# A nanobody against the strand and helical face of a cupin protein

A tryptophan on a strand near the N-terminus marks this site, which also takes in the following loop and a helical stretch of aromatic and charged residues. The target is a cupin domain-containing protein, or one domain of it, from unclassified Leptolyngbyaceae.

Target sequence: MTVTWVEVTVGAQQQPHQHEPEQVYVLITGKGQMRVGDEAKEVAAGDLIYIPPQALHSIENTGDEVLSYISATTPAFDFKAFYDGAIYKLLT

Starting nanobody: QVQLVESGGGLVQAGGSLRLSCAASGSIGKILEMGWYRQAPGKQRELVAAIGDNLIKIYADSVKGRFTLSRDNAKNTVYLQMNSLKPEDTAVYYCNVLSDGDYWGQGTQVTVSS

All structures and outcomes here are computed rather than measured, so every statement about binding is a computational prediction. Nanobody residues are numbered sequentially, without an antibody scheme.

At the start, the binder's CDR2 pairs its backbone with target Trp5 and Glu7, while framework and CDR3 residues surround target Lys80. Each round mutates the current lead, initially this starting design, and is compared with it.

## The CDR2 loop

Round 1 changes Asn54 to Leu and Tyr59 to Gly, a pair strongly disfavored by the calculation. Asn54 only grazes target Ala12 and Gln13, while Tyr59 makes a backbone hydrogen bond to target Trp5. The variant cannot be placed reliably, so neither mutation can be singled out.

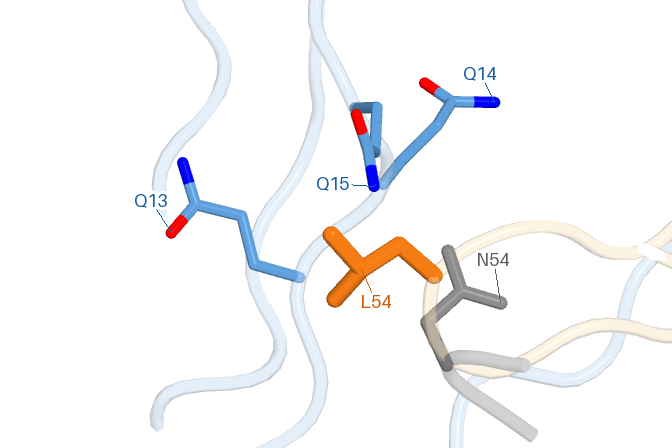
Asn54 to Leu, overlaid on the earlier pose near target Gln13, Gln14 and Gln15, with the old side chain gray, the new one orange and target residues blue. The close-ups each come from a single predicted structure, whose polar contacts are dashed; the text follows the consensus of the predictions, so the two can differ.

In round 2, Leu55 to Gly is predicted to strengthen binding and becomes the current lead. Both residues merely brush target Glu7 and Thr9, but the pose shifts and binder Ile58 leaves target Phe79. No new contact explains the gain; glycine may let the loop settle more easily.

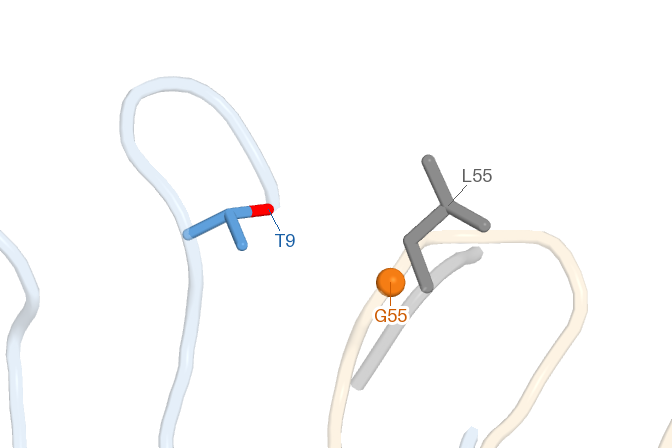
Leu55 to Gly beside target Thr9.

Round 3 pairs Ala50 to Thr with Lys57 to Trp, and the result is superior by the score. Position 50 loses its faint touch on target Ile87 and Leu91. Trp57 keeps the backbone bond to target Glu7 but gives up the lysine's salt bridge. Binder Tyr37 and Ile58 now rest against target Phe79, which may be the benefit, though binder Glu33 leaves target Ile87 and approaches the like-charged Asp84. Both mutations carry forward, with the credit undivided.

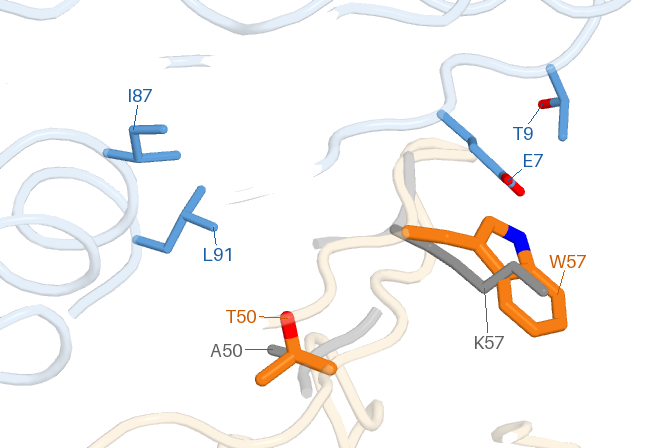
Lys57 to Trp and Ala50 to Thr, with target Glu7, Thr9, Ile87 and Leu91.

Asn54 to Tyr, in round 4, is expected to give a much weaker binder. The ring barely reaches the target loop, like the asparagine before it, yet binder Leu32 loses target Tyr88, and binder Tyr37 and Leu47 lose target Phe79. Bulk here may unseat the binder from the helical face.

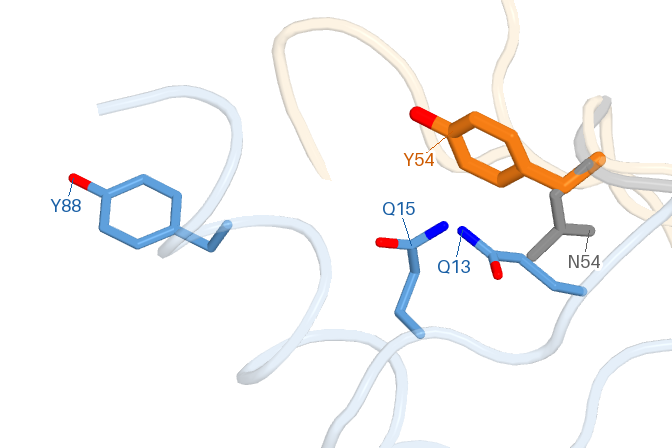
Asn54 to Tyr, with target Gln13, Gln15 and Tyr88.

Round 5 combines Gly55 to Ala with Tyr59 to Phe and is far inferior by the score. In the current lead, the Gly55 backbone hydrogen-bonds to target Thr9; alanine keeps this and adds packing. Phe59 still pairs with target Trp5, but binder Tyr37 and Ile58 part from target Phe79 and Tyr83, respectively. Either the added methyl or the missing hydroxyl could be responsible.

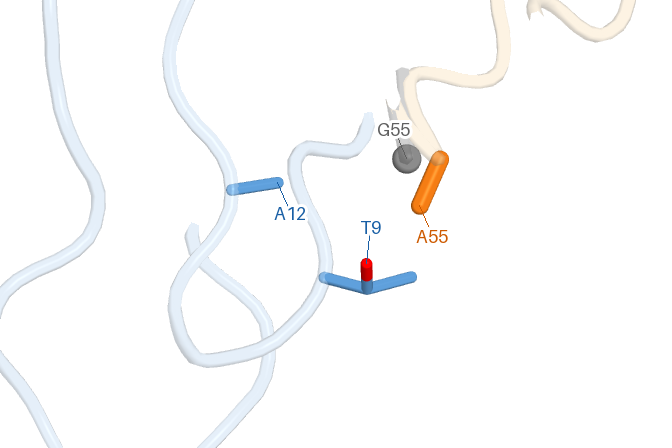
Gly55 to Ala beside target Thr9 and Ala12.

## The charged helical face and the strand edge

The calculation disfavors round 6, Asp102 to Gln. This CDR3 residue trades a salt bridge with target Lys80 for a hydrogen bond to target Asp84, and binder Asn96 also loses its bond to Lys80. A neutral amide seems a poor substitute for the lysine's counter-charge.

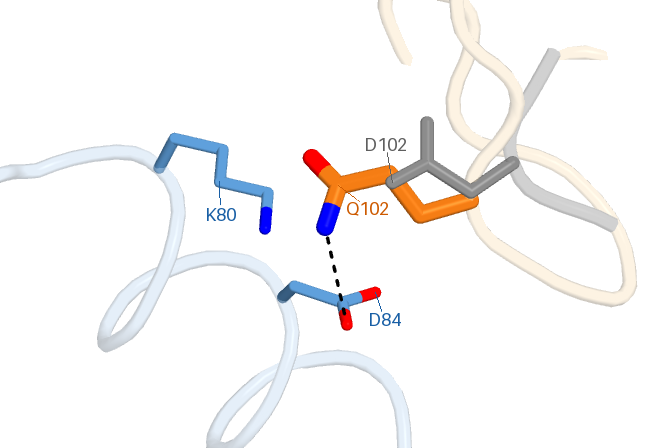
Asp102 to Gln, with target Lys80 and Asp84.

With Glu33 to Leu and Tyr59 to Leu, round 7 is predicted to weaken binding sharply. In CDR1, position 33 sheds its repulsion with target Asp84 but moves from target Tyr88 to Tyr83. Leu59 keeps its backbone bond and adds packing against target Trp5. Meanwhile, the salt bridge from binder Lys64 to target Glu7 breaks, and binder Leu98 leaves Tyr88, so these losses may outweigh the local gains.

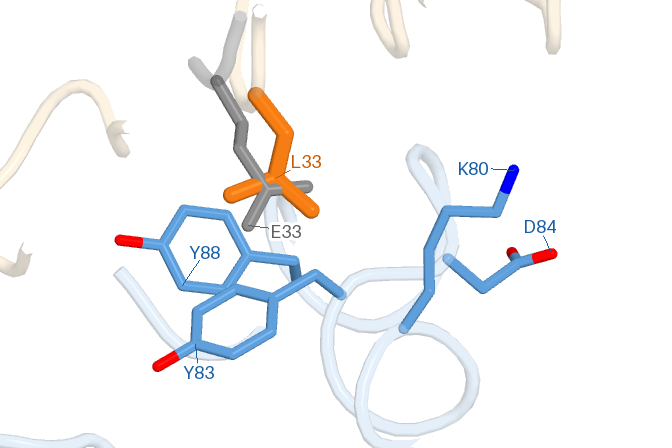
Glu33 to Leu, with target Lys80, Tyr83, Asp84 and Tyr88.

Round 8, Leu32 to Tyr with Asp102 to Lys, is inferior by the score. Position 32 moves from target Tyr88 to Leu91. Lys102 bridges to target Asp84, leaving target Lys80 to binder Glu33. The charges find partners, but binder Tyr37, Leu47 and Ile58 all lose target Phe79, a plausible cost.

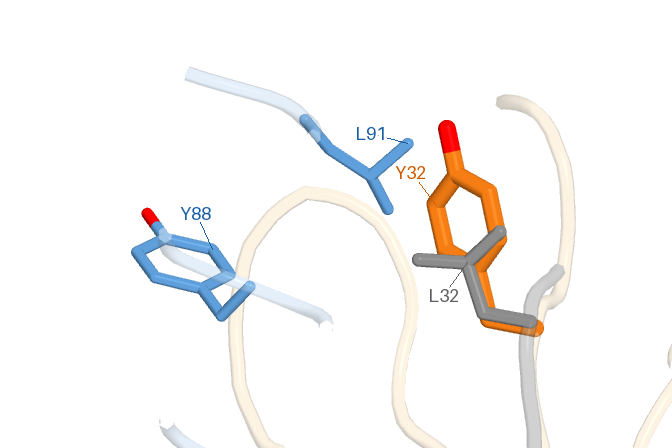
Leu32 to Tyr, with target Tyr88 and Leu91.

Round 9 changes Gly55 to Asp and returns Trp57 to Lys, yielding what is expected to be a weaker binder. Asp55 loses the backbone bonding to target Thr9, and Lys57 pairs with target Glu7 without recovering its salt bridge. New helical contacts from binder Glu33 and Arg45 apparently fail to compensate.

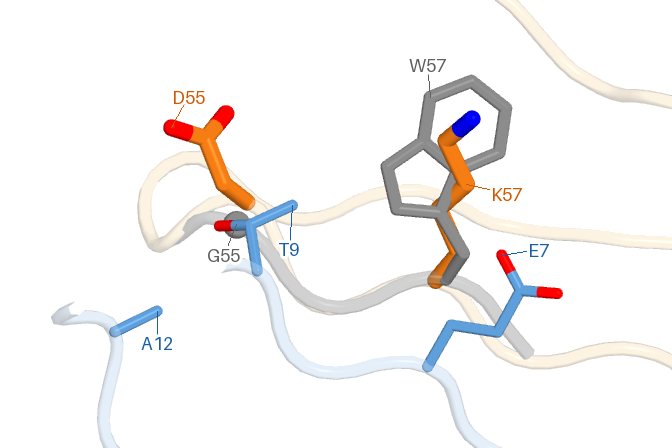
Trp57 to Lys and Gly55 to Asp, with target Glu7, Thr9 and Ala12.

## The paired strands

Tyr59 to Ala, alone in round 10, is heavily disfavored by the calculation. Its backbone bond to target Trp5 survives, and binder Trp57 gains packing against Trp5 and target Glu7. However, binder Ile58 loses target Tyr83, and the salt bridge from binder Lys64 to Glu7 disappears.

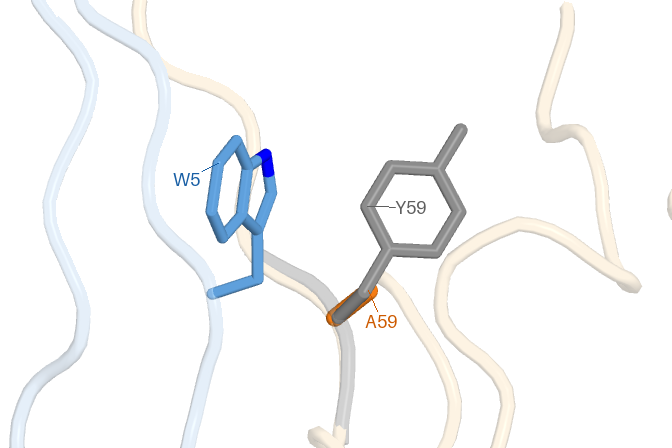
Tyr59 to Ala beside target Trp5.

Round 11 tries Tyr59 to Ser, which is predicted to weaken binding greatly. The backbone bond again persists, and binder Tyr37 loses target Phe79, which hardly explains so large a drop. Since every variant lacking Tyr59 has scored poorly, the full side chain may brace the binder's own strand.

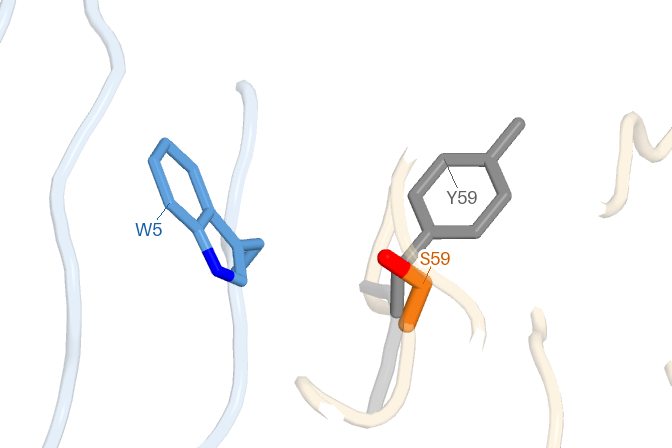
Tyr59 to Ser beside target Trp5.

In round 12, Ile58 to Leu proves inferior by the score. Isoleucine spans target Thr4 and Val6 on the strand and Phe79 and Tyr83 on the helical face. Leucine misses Tyr83, while binder Leu32, Tyr37 and Leu47 lose their aromatic partners. The two residues are isomers, so shape probably matters, and beta-branching also suits a strand.

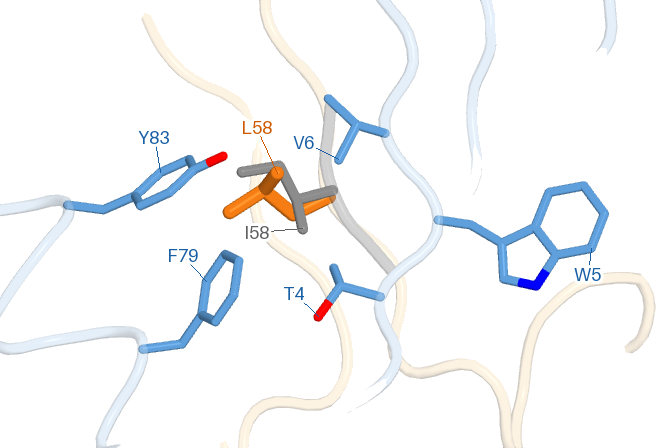
Ile58 to Leu among target Thr4, Trp5, Val6, Phe79 and Tyr83.

Gly55 to Phe and Ile58 to Phe, in round 13, make what is expected to be a far weaker binder. No dependable pose emerges. Rings might crowd either the approach to target Thr9 or the pocket around target Val6 and Phe79.

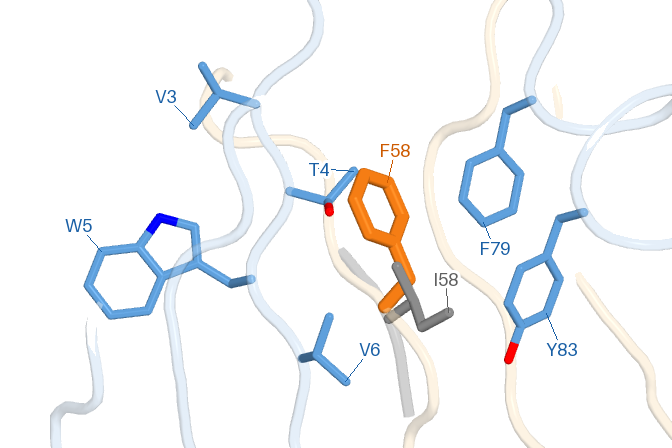
Ile58 to Phe, overlaid on the earlier pose near target Thr4, Val6, Phe79 and Tyr83.

## Around target Tyr88

Round 14, Leu98 to Pro, is disfavored by the calculation. This CDR3 position exchanges contact with target Tyr88 for contact with target Asp84. An aromatic ring likely suits a nonpolar side chain better than a carboxylate does, and proline may also constrain the loop.

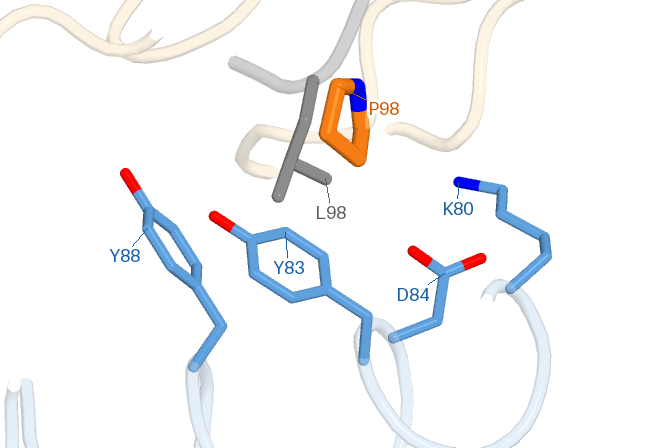
Leu98 to Pro, with target Lys80, Tyr83, Asp84 and Tyr88.

Round 15 takes Glu33 to Trp and is predicted to weaken binding. The repulsion with target Asp84 goes, but the indole settles against target Tyr83, and both position 33 and binder Leu32 leave target Tyr88. As with leucine here, relieving the charge seems not to repay that loss.

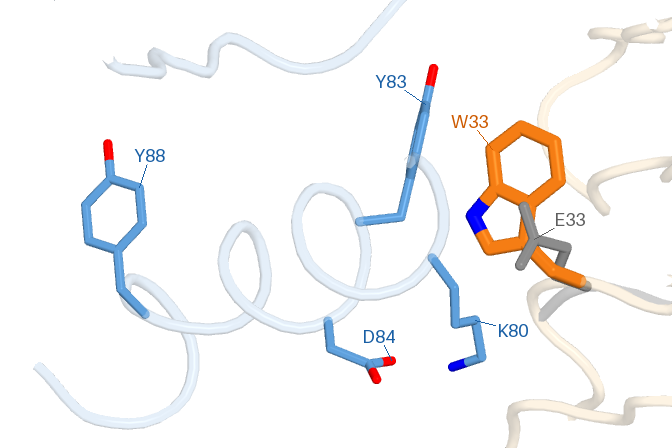
Glu33 to Trp, with target Lys80, Tyr83, Asp84 and Tyr88.

## The nonpolar side of CDR2

Round 16 joins Ile56 to Tyr with Trp57 to Tyr, and the pair is much inferior by the score. Ile56 lies against target Val8 and Gln14; tyrosine keeps Val8 but swaps Gln14 for packing and a hydrogen bond with target Tyr83. Tyr57 retains the backbone bond to target Glu7. Binder Leu32 and Tyr37 lose target Tyr88 and Phe79, respectively, suggesting a disturbed fit.

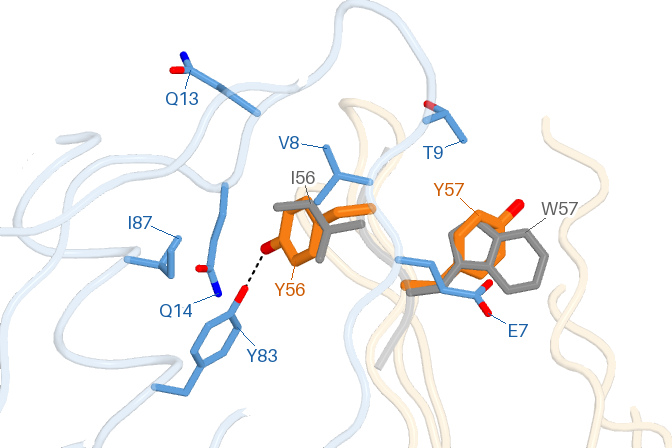
Ile56 to Tyr and Trp57 to Tyr, with target Glu7, Val8, Gln14 and Tyr83.

The calculation strongly disfavors round 17, Ile56 to Asp with Ile58 to Asp. It finds no trustworthy placement for the variant. Both isoleucines cover largely nonpolar surface, including target Val6, Val8 and Phe79, where burying carboxylates would probably be costly.

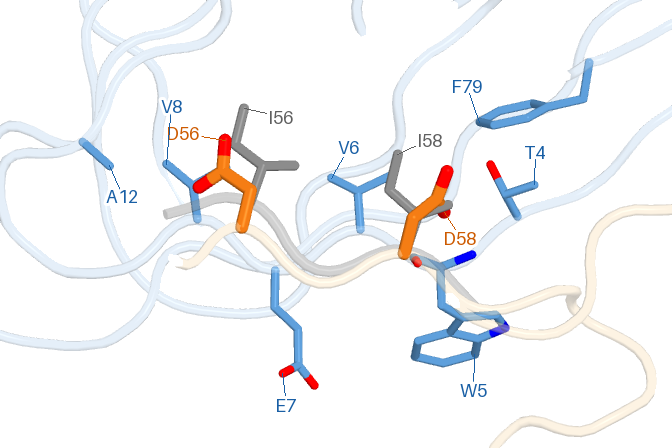
Ile58 to Asp and Ile56 to Asp, overlaid on the earlier pose near target Thr4, Val6, Val8 and Phe79.

## What the target wants

The best design is the round 3 lead, carrying Ala50 to Thr, Leu55 to Gly and Lys57 to Trp. It is far superior to the start by the score, though its predicted interface is only moderately confident.

Final nanobody: QVQLVESGGGLVQAGGSLRLSCAASGSIGKILEMGWYRQAPGKQRELVATIGDNGIWIYADSVKGRFTLSRDNAKNTVYLQMNSLKPEDTAVYYCNVLSDGDYWGQGTQVTVSS

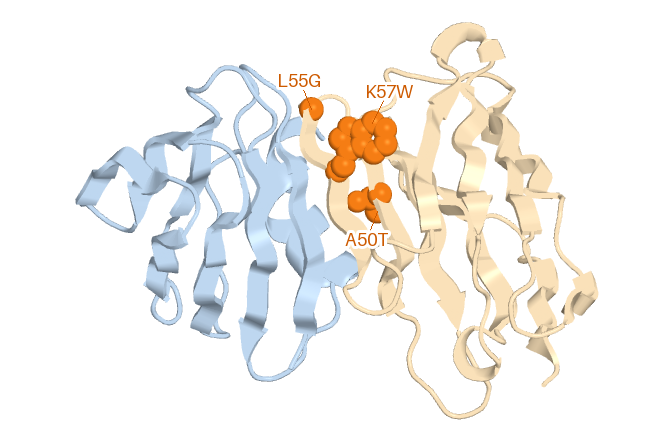
The final complex, with the target pale blue, the binder pale orange and the side chains that differ from the start as orange spheres.

The predictions favor a binder that holds the strand and the helical face together. Binder Gly55, Trp57, Tyr59 and Asp61 pair their backbones with target Thr9, Glu7, Trp5 and Val3, and binder Lys64 adds a salt bridge to Glu7. The preferred CDR2 has glycine at 55, tyrosine at 59 and isoleucines at 56 and 58; Thr50 and Trp57 are favored as a pair.

On the helical face, the predictions favor nonpolar cover for target Phe79 from binder Tyr37, Leu47 and Ile58, and for target Tyr88 from binder Leu32 and Leu98, alongside Glu33. Target Lys80 is best matched by an acid at binder position 102. The predictions argue against bulk at 54, replacing Tyr59, reshaping or charging the isoleucines, proline at 98, and gaining a local contact at the expense of target Phe79 or Tyr88.